# Editing a minibinder against 7-cyano-7-deazaguanine synthase

The target is 7-cyano-7-deazaguanine synthase from Rhodospirillales.

Target sequence: MQENDKCLVLFSGGQDSSICLAWAIQNFKKTETIGFDYGQRHKIELESREKILASLRTTFPAWDYKLGKDHLHSIPTLGDISETALTRDVEITFAEGNLPNTFVPGRNLIFLTLAAVVAYRRNIRNIIMGVGEVDYSGYPDCREESVSAMESALNIGMDSKFVLHTPLMKLDKTEIWEMGYRIGGAVFTDIVIEYSHSCYLGDRNLRHDWGYGCGNCPACTLRAAGYEGYIEKTTRAPKILE

Starting binder: MRKIKLDKVKVKVEEVDILGKPFVNVDVELSNGTILMFQAESSLLNKKGLEWEFEDGDDKYVVRVYKDMSIELIKL

A model of the two together, with the target as the first chain:
């Protein structure tokens, strides 16, 4: 299998990375996944990763064939250095700029570097991230300029030809829901609703039409608003002509 | 894939396979660039066909997909 036929997806168990996984499965012959345990306060995302991968393999035989190895690596040093509410038992709060106290500086840069190391050793050149800048500009390491600079640094520093794919970069949350629906229909969309996680507070007790969460944090608000737009555009039942 | 245009409204219809079942996908591009996406299981075409109503500004339209996959786009 040629290295251009394979990809590695940064797969966190959130909505965006799940839809990127579906995109990757559609666009590449073999898709591997990578996730990180960095001492996150709420380990729900790690559980979501397992449930989503198991559901895709069971539900979509053609996707199960294309899914390869899942990598999970521990980086507790990231949690120890950062001392944020994401990595400490501290109340989650939000600054004036909507950055939660769970913001971990440089997290995506570290993840990309480690993913590139795994990709290099596995003869994979294509790396996929679920980052975007349209509706959510609070995290600098999610911006297109940051990803582009990182691609250059990795290729120069590792003497390699990596391609970093960011299929969600220019999409709003409604368009992200729509992408998942175009790729996997209602069945894949239901998997995203049931098993992917977005809530900053880690709330899985409240189920909404769009998934599980507290309903009030910035992540829940964006996901819910996107879902409303998606439903408006996609769920019109046809009239059956007789 | 079938395509039809009326005024500034563009419609694409195709049958796709989702989980081993055929579905009819209808993409409607409105004059402002918004894309509506309608989907139904192809088995529902076993009568005459399927119809969706939609709006572009103040104008109302109907798209029909028939059993033979022919399409009609009608301004009300």
């Amino acid at each position: 299998m040629q290295e251009n036929d394979k990809c590695l997806v940064l797969f966190s168990g959130g909505q965006d990375s799940s839809i990127c996984l579906a995109w990757a499965i559609q666009n590449f012959k073999k898709t591997e996944t990578i996730g990180f345990d960095y001492g996150q306060r709420h380990k729900i995302e790690l559980e979501s990763r397992e449930k989503i991968l198991a559901s895709l393999r069971t539900t979509f035989p053609a996707w199960d064939y294309k899914l390869g190895k899942d990598h999970l690596h521990s980086i507790p040093t990231l949690g120890d250095i950062s001392e944020t509410a994401l990595t400490r038992d501290v109340e989650i709060t939000f600054a004036e700029g909507n950055l939660p106290n769970t913001f971990v500086p440089g997290r995506n840069l570290i993840f990309l570097t480690l993913a590139a190391v795994v990709a290099y050793r596995r003869n994979i050149r294509n790396i996929i991230m679920g980052v975007g800048e349209v509706d959510y500009s609070g995290y600098p390491d999610c911006r297109e300029e940051s990803v582009s600079a990182m691609e250059s640094a990795l290729n120069i520093g590792m003497d390699s030809k990596f391609v970093l794919h960011t299929p969600l970069m220019k999409l709003d949350k409604t368009e992200i829901w729509e992408m998942g629906y175009r790729i996997g229909g209602a069945v894949f969309t239901d998997i995203v609703i049931e098993y992917s996680h977005s809530c900053y507070l880690g709330d899985r007790n409240l189920r909404h039409d769009w998934g599980y969460g507290c309903g009030n944090c910035p992540a829940c608000t964006l996901r819910a608003a996107g879902y409303e737009g998606y439903i408006e555009k996609t769920t019109r039942a046809p009239k059956i002509l007789e | 894939m079938r395509k039809i245009k009326l005024d500034k409204v563009k419609v694409k219809v195709e049958e796709v396979d989702i989980l081993g079942k055929p579905f009819v996908n209808v993409d409607v591009e409105l004059s402002n660039g918004t894309i509506l996406m309608f989907q139904a299981e192809s088995s529902l075409l076993n009568k005459k066909g399927l119809e969706w109503e939609f709006e572009d500004g103040d104008d109302k339209y109907v798209v029909r997909v028939y059993k033979d996959m022919s399409i009609e786009l009608i301004k009300l």

All structures and outcomes here are computed predictions, and none has been tested by experiment.

## Leucine 44 to alanine

Binder Leu44 sits in a loop and only grazes target Ile240. The mutant containing alanine is predicted to bind about as tightly as the starting design, which remains the parent, the base for further edits. Ala44 grazes Ile240 too, so the larger side chain probably adds little.

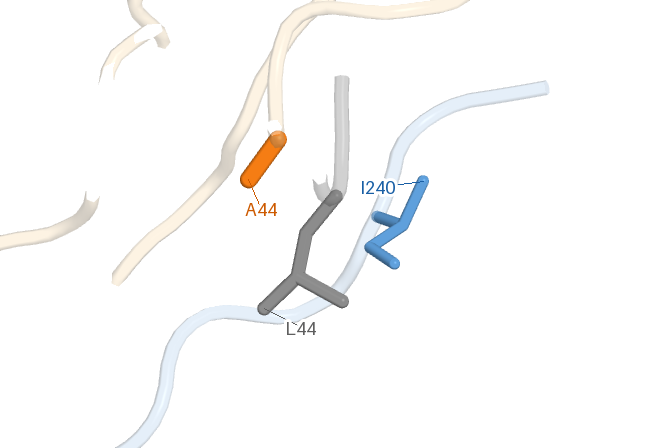
Leucine 44 to alanine beside target Ile240, with the old side chain gray, the new one orange and the target blue. Throughout, dashed lines are the polar contacts of just the one model drawn; the discussion ignores those that don't recur across predictions.

## Alanine 40 to glycine

Ala40, in the binder's fourth strand, lightly touches target Pro238. The glycine substitution reduces predicted affinity and is dropped. The mutant cannot be placed reliably on the target, perhaps because flexible glycine destabilizes the strand.

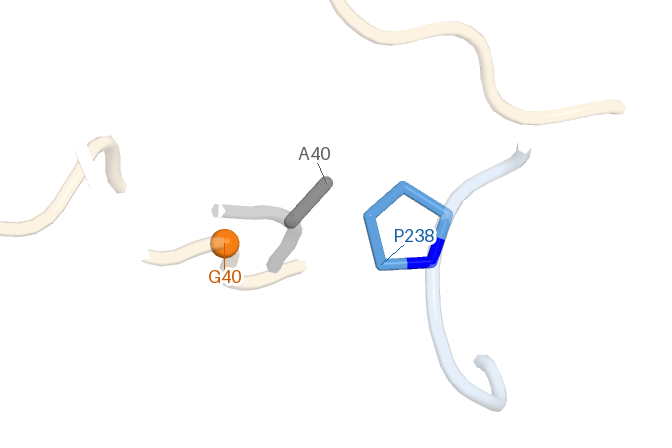
Alanine 40 to glycine, with target Pro238.

## Phenylalanine 38 to lysine

On the same strand, Phe38 rests against target Arg236. For the lysine mutant, we'd expect weaker binding than the parent's, so phenylalanine stays. No dependable complex emerges. A flat ring can lie along an arginine, whereas lysine likely loses that fit and adds charge repulsion.

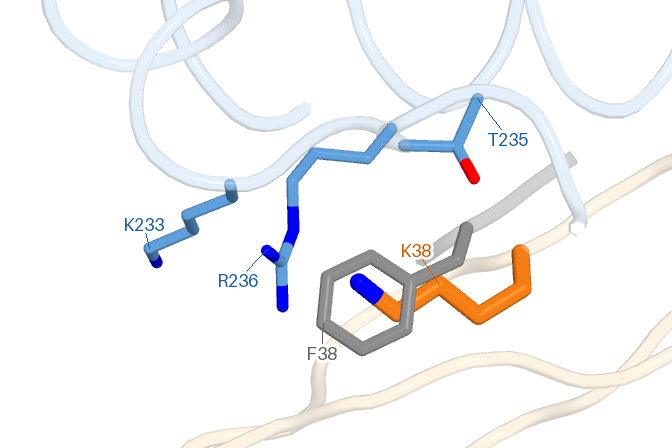
Phenylalanine 38 to lysine, with target Lys233, Thr235 and Arg236.

## Glutamate 53 to phenylalanine

Glu53, in the binder's fifth strand, hydrogen-bonds through its backbone to target Arg236. With phenylalanine, computed binding comes out weaker than for the parent, and the edit is discarded. The mutant's placement is uncertain, and a backbone bond does not explain why the side chain matters.

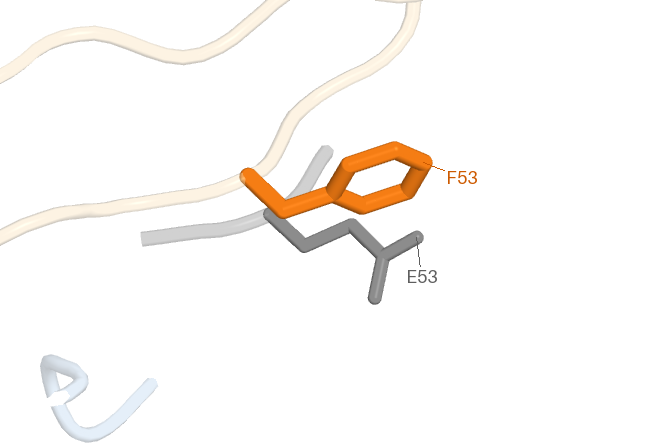
Glutamate 53 to phenylalanine, with no target residue near enough to draw.

## Leucine 45 to proline

Leu45 lies in a binder loop and has no consistent contact with the target. Given proline, the mutant is expected to surpass the parent in binding, and it becomes the new parent.

Pro45 makes no consistent contact either, but others shift. Binder Asn25 now lies against target Arg182 and hydrogen-bonds to its backbone, and binder Gln39 bonds to the backbone of target Tyr181. Binder Met37 and Leu50 lose their packing with target Glu178 and Ile240, respectively. Proline restricts the backbone, so it may reshape the loop and adjust how the binder sits.

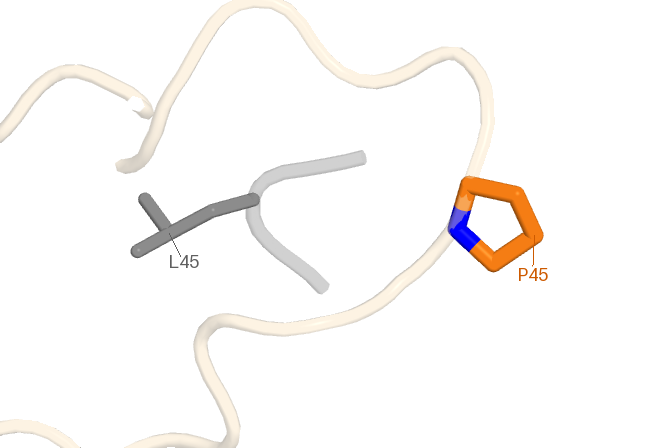
Leucine 45 to proline, with the old binder overlaid on the new pose and no target residue near enough to draw.

## Glutamine 39 to methionine

Gln39, in the binder's fourth strand, leans on target Tyr181 as well as bonding to its backbone. The model says methionine greatly weakens the interface, so glutamine stays. No convincing bound arrangement is found. Methionine is similar in length but lacks the amide, suggesting that the hydrogen bond matters.

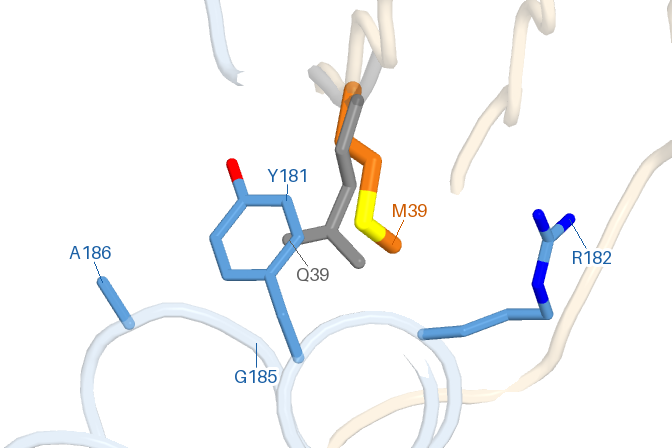
Glutamine 39 to methionine, with target Tyr181, Arg182, Gly185 and Ala186.

## Asparagine 25 to phenylalanine

Asn25, in the binder's third strand, touches target Arg182 and bonds to its backbone. The mutant containing phenylalanine is predicted to bind far more loosely than the parent and is set aside. Its contacts are unresolved, but the ring cannot make that bond and may be too bulky.

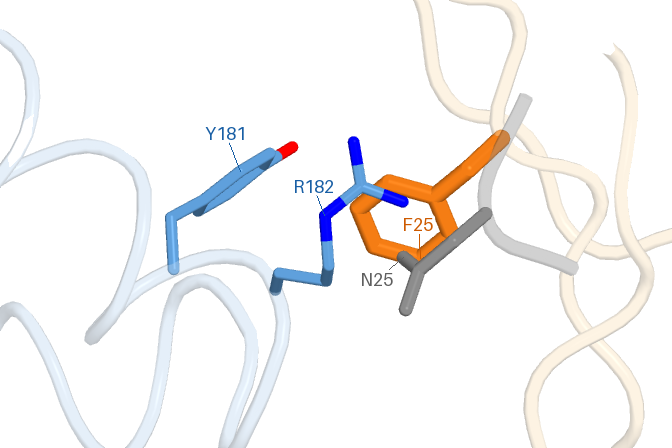
Asparagine 25 to phenylalanine, with target Tyr181 and Arg182.

## Phenylalanine 38 to methionine

This edit replaces the binder's ring against target Arg236 with a flexible, uncharged chain. The substitution reduces modelled affinity, and the parent stands. Met38 still meets Arg236, while neighboring Met37 gains packing with target Glu178 and loses it with target Tyr181 and Thr234. Since lysine and methionine both fall short, the ring's shape probably counts.

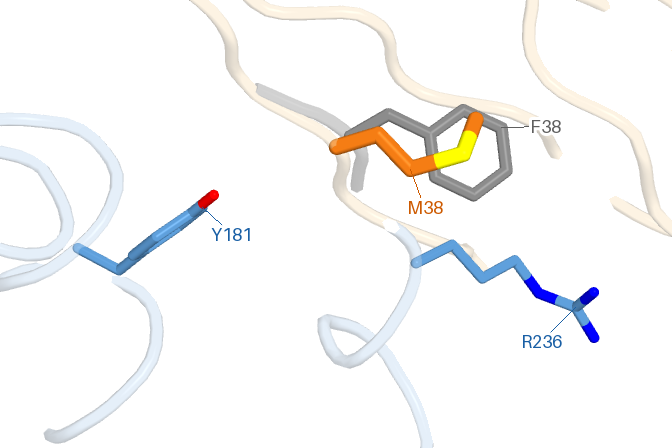
Phenylalanine 38 to methionine, with target Tyr181 and Arg236.

## Aspartate 27 to tyrosine, glutamine 39 to threonine and lysine 48 to leucine

Binder Asp27 forms a salt bridge with target Arg182, and binder Gln39 bonds to target Tyr181. Lys48, in the binder's fifth strand, pairs backbones with target Leu241 and rests against it and Glu242. For this mutant, we'd expect much weaker binding than the parent's, so no edit is kept. It has no reliable placement. Losing the salt bridge or glutamine's reach could be responsible, but the effects cannot be separated.

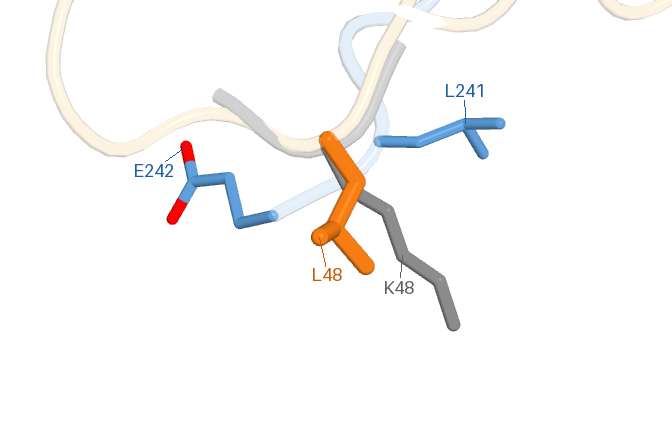
Lysine 48 to leucine, with the mutant overlaid on the earlier design's pose beside target Leu241 and Glu242.

## Methionine 37 to glutamine

Met37, in the binder's fourth strand, nestles among the target's helical residues Tyr181, Arg182 and Thr234, and shares a backbone hydrogen bond with target Lys233. With glutamine, predicted binding comes out far weaker than for the parent, which is retained. The complex is too uncertain to read, but a polar amide plausibly suits this sheltered spot poorly.

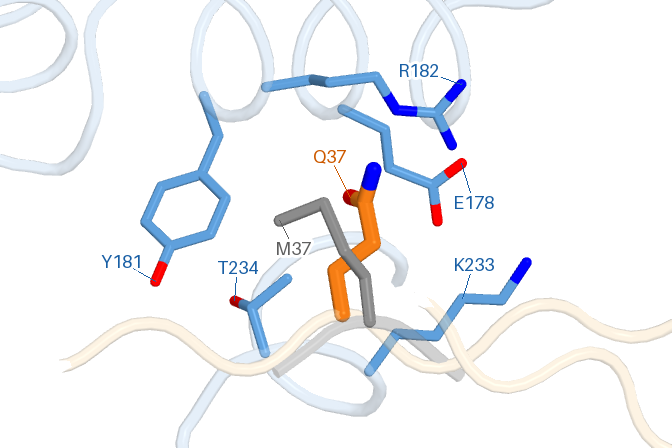
Methionine 37 to glutamine, with target Glu178, Tyr181, Arg182, Lys233 and Thr234.

## Leucine 36 to arginine

Next along the binder, Leu36 brushes target Lys233 and Arg236. Given arginine, the mutant is expected to fall far short of the parent in binding and is dropped. No trustworthy pose results, possibly because the new positive charge repels both target residues.

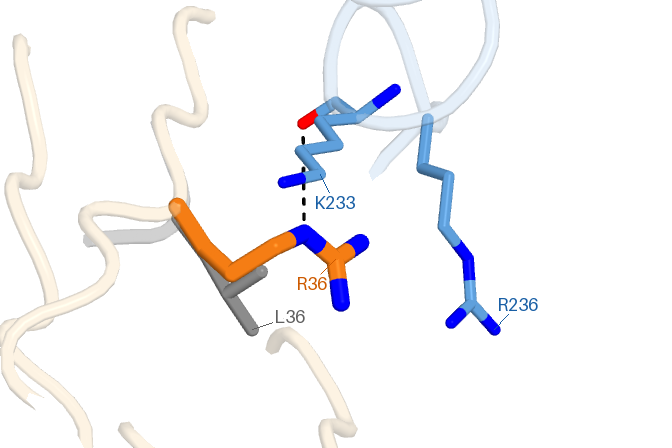
Leucine 36 to arginine, with target Lys233 and Arg236.

## Isoleucine 35 to threonine

Ile35, also in the binder's fourth strand, scarcely reaches target Lys233. The model says threonine strengthens the interface, and this mutant becomes the parent. Thr35 hydrogen-bonds to Lys233. The gain likely comes from adding a hydroxyl while keeping the branched shape that strands favor.

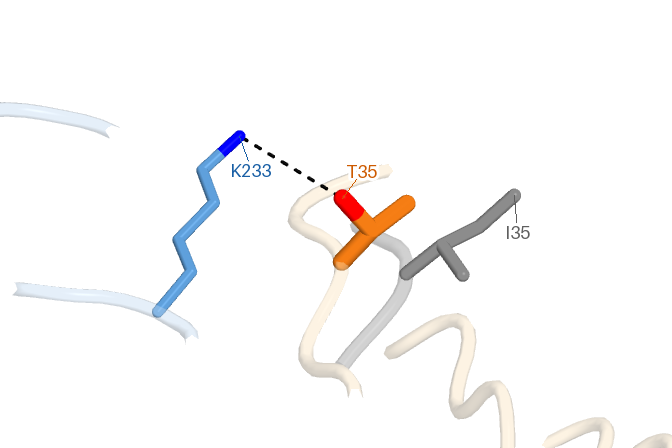
Isoleucine 35 to threonine, with target Lys233.

## Methionine 37 to leucine

Binder Met37 still sits against target Tyr181, Arg182 and Thr234, its backbone bonded to Lys233. The mutant containing leucine is predicted to bind more tightly and takes over as parent. Leu37 keeps those contacts and adds packing with target Glu178. Unlike glutamine it is nonpolar, and it may fill the site more snugly than flexible methionine.

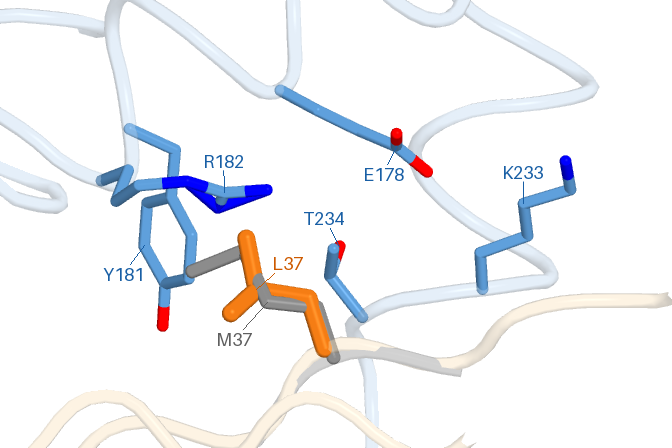
Methionine 37 to leucine, with target Glu178, Tyr181, Arg182, Lys233 and Thr234.

## Isoleucine 4 to valine, aspartate 17 to glutamate and leucine 50 to isoleucine

Ile4, in the binder's first strand, has no lasting target contact. Asp17, in the second, skims target Ile183, and Leu50, in the fifth, lies against target Pro238. Together the substitutions enhance predicted affinity, and all pass into the parent. The new residues make essentially the same contacts, which leaves the gain unexplained and credits no single edit.

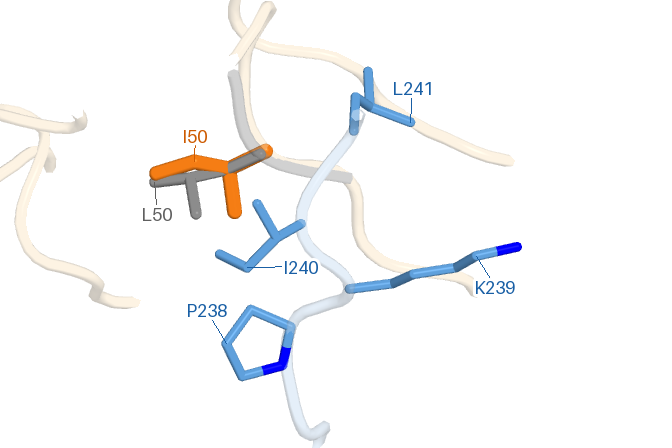
Leucine 50 to isoleucine, with target Pro238, Lys239, Ile240 and Leu241.

## Valine 16 to phenylalanine, asparagine 25 to glycine and glutamate 51 to aspartate

Val16, in the binder's second strand, grazes target Gln26, Arg182 and Ile183, while binder Asn25 bonds to Arg182. Glu51, in the binder's fifth strand, pairs backbones with target Lys239 and contacts it and Leu241. For this mutant, we'd expect far weaker binding than the parent's, and it is discarded. Its position on the target is unclear. Losing the Asn25 amide would fit the earlier result there, though either other edit could contribute.

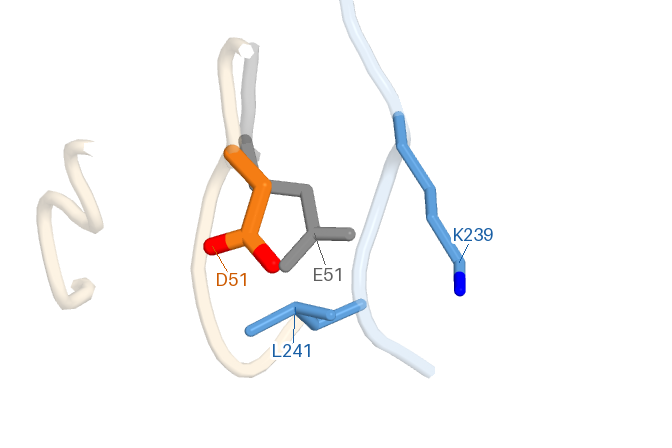
Glutamate 51 to aspartate, with target Lys239 and Leu241.

## Leucine 37 to phenylalanine, phenylalanine 38 to glutamate and arginine 64 to threonine

Binder Leu37 sits among target Glu178, Tyr181, Arg182 and Thr234, and binder Phe38 lies on target Arg236. Arg64, in the binder's sixth strand, rests on target Leu241. With these edits, computed binding comes out far weaker than for the parent, which stays.

Binder Glu38 gains a salt bridge to Arg236 and a hydrogen bond to its backbone, but binder Glu55 loses its own bridge to that arginine. Phe37 no longer meets Glu178, and Thr64 hardly reaches Leu241. Binder Ala40 loses packing with target Pro238, while binder Ile50 gains it with target Ile240. The new contacts apparently cannot offset the losses, though no one edit can be blamed.

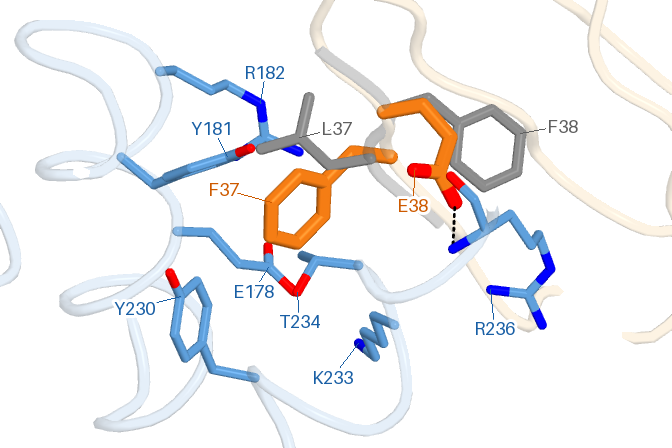
Leucine 37 to phenylalanine and phenylalanine 38 to glutamate, with target residues including Glu178, Tyr181, Arg182 and Arg236.

## The final design and what the target wants

The best design combines leucine 45 to proline, isoleucine 35 to threonine, methionine 37 to leucine, isoleucine 4 to valine, aspartate 17 to glutamate and leucine 50 to isoleucine. Its interface is confidently modelled, and its predicted binding is far stronger than the starting design's.

Final binder: MRKVKLDKVKVKVEEVEILGKPFVNVDVELSNGTTLLFQAESSLPNKKGIEWEFEDGDDKYVVRVYKDMSIELIKL

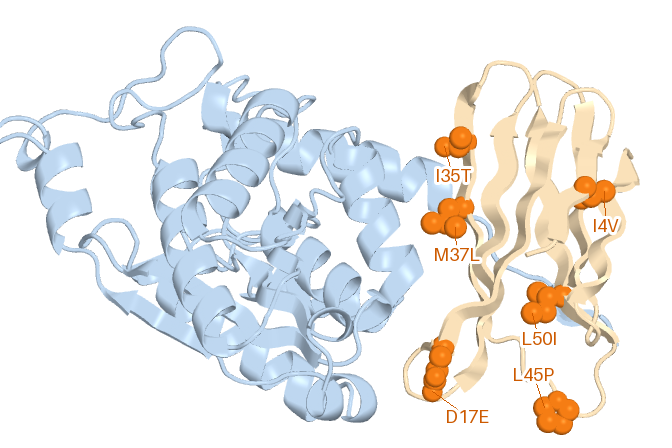
The final complex, with the target pale blue, the binder pale orange and side chains that differ from the start as orange spheres.

The predictions favor an interface centered on the binder's fourth strand: a hydroxyl at 35 for target Lys233, nonpolar leucine at 37 against the target's helices, an aromatic ring at 38 for target Arg236, and an amide at 39 for the backbone of target Tyr181. Binder Asn25 and Asp27 hold target Arg182, and proline at 45 seems to help indirectly.

The binder's fifth strand pairs backbones with target Lys239 and Leu241, while its Ile50 and Trp52 cover target Pro238 and its Glu55 bridges to Arg236. Binder Leu19 meets target Thr59, Phe60 and Val187, though its importance is untested.

The predictions disfavor positive charge at binder positions 36 and 38, a polar amide at 37, loss of the ring at 38 or the amides at 25 and 39, glycine at 40 and phenylalanine at 53.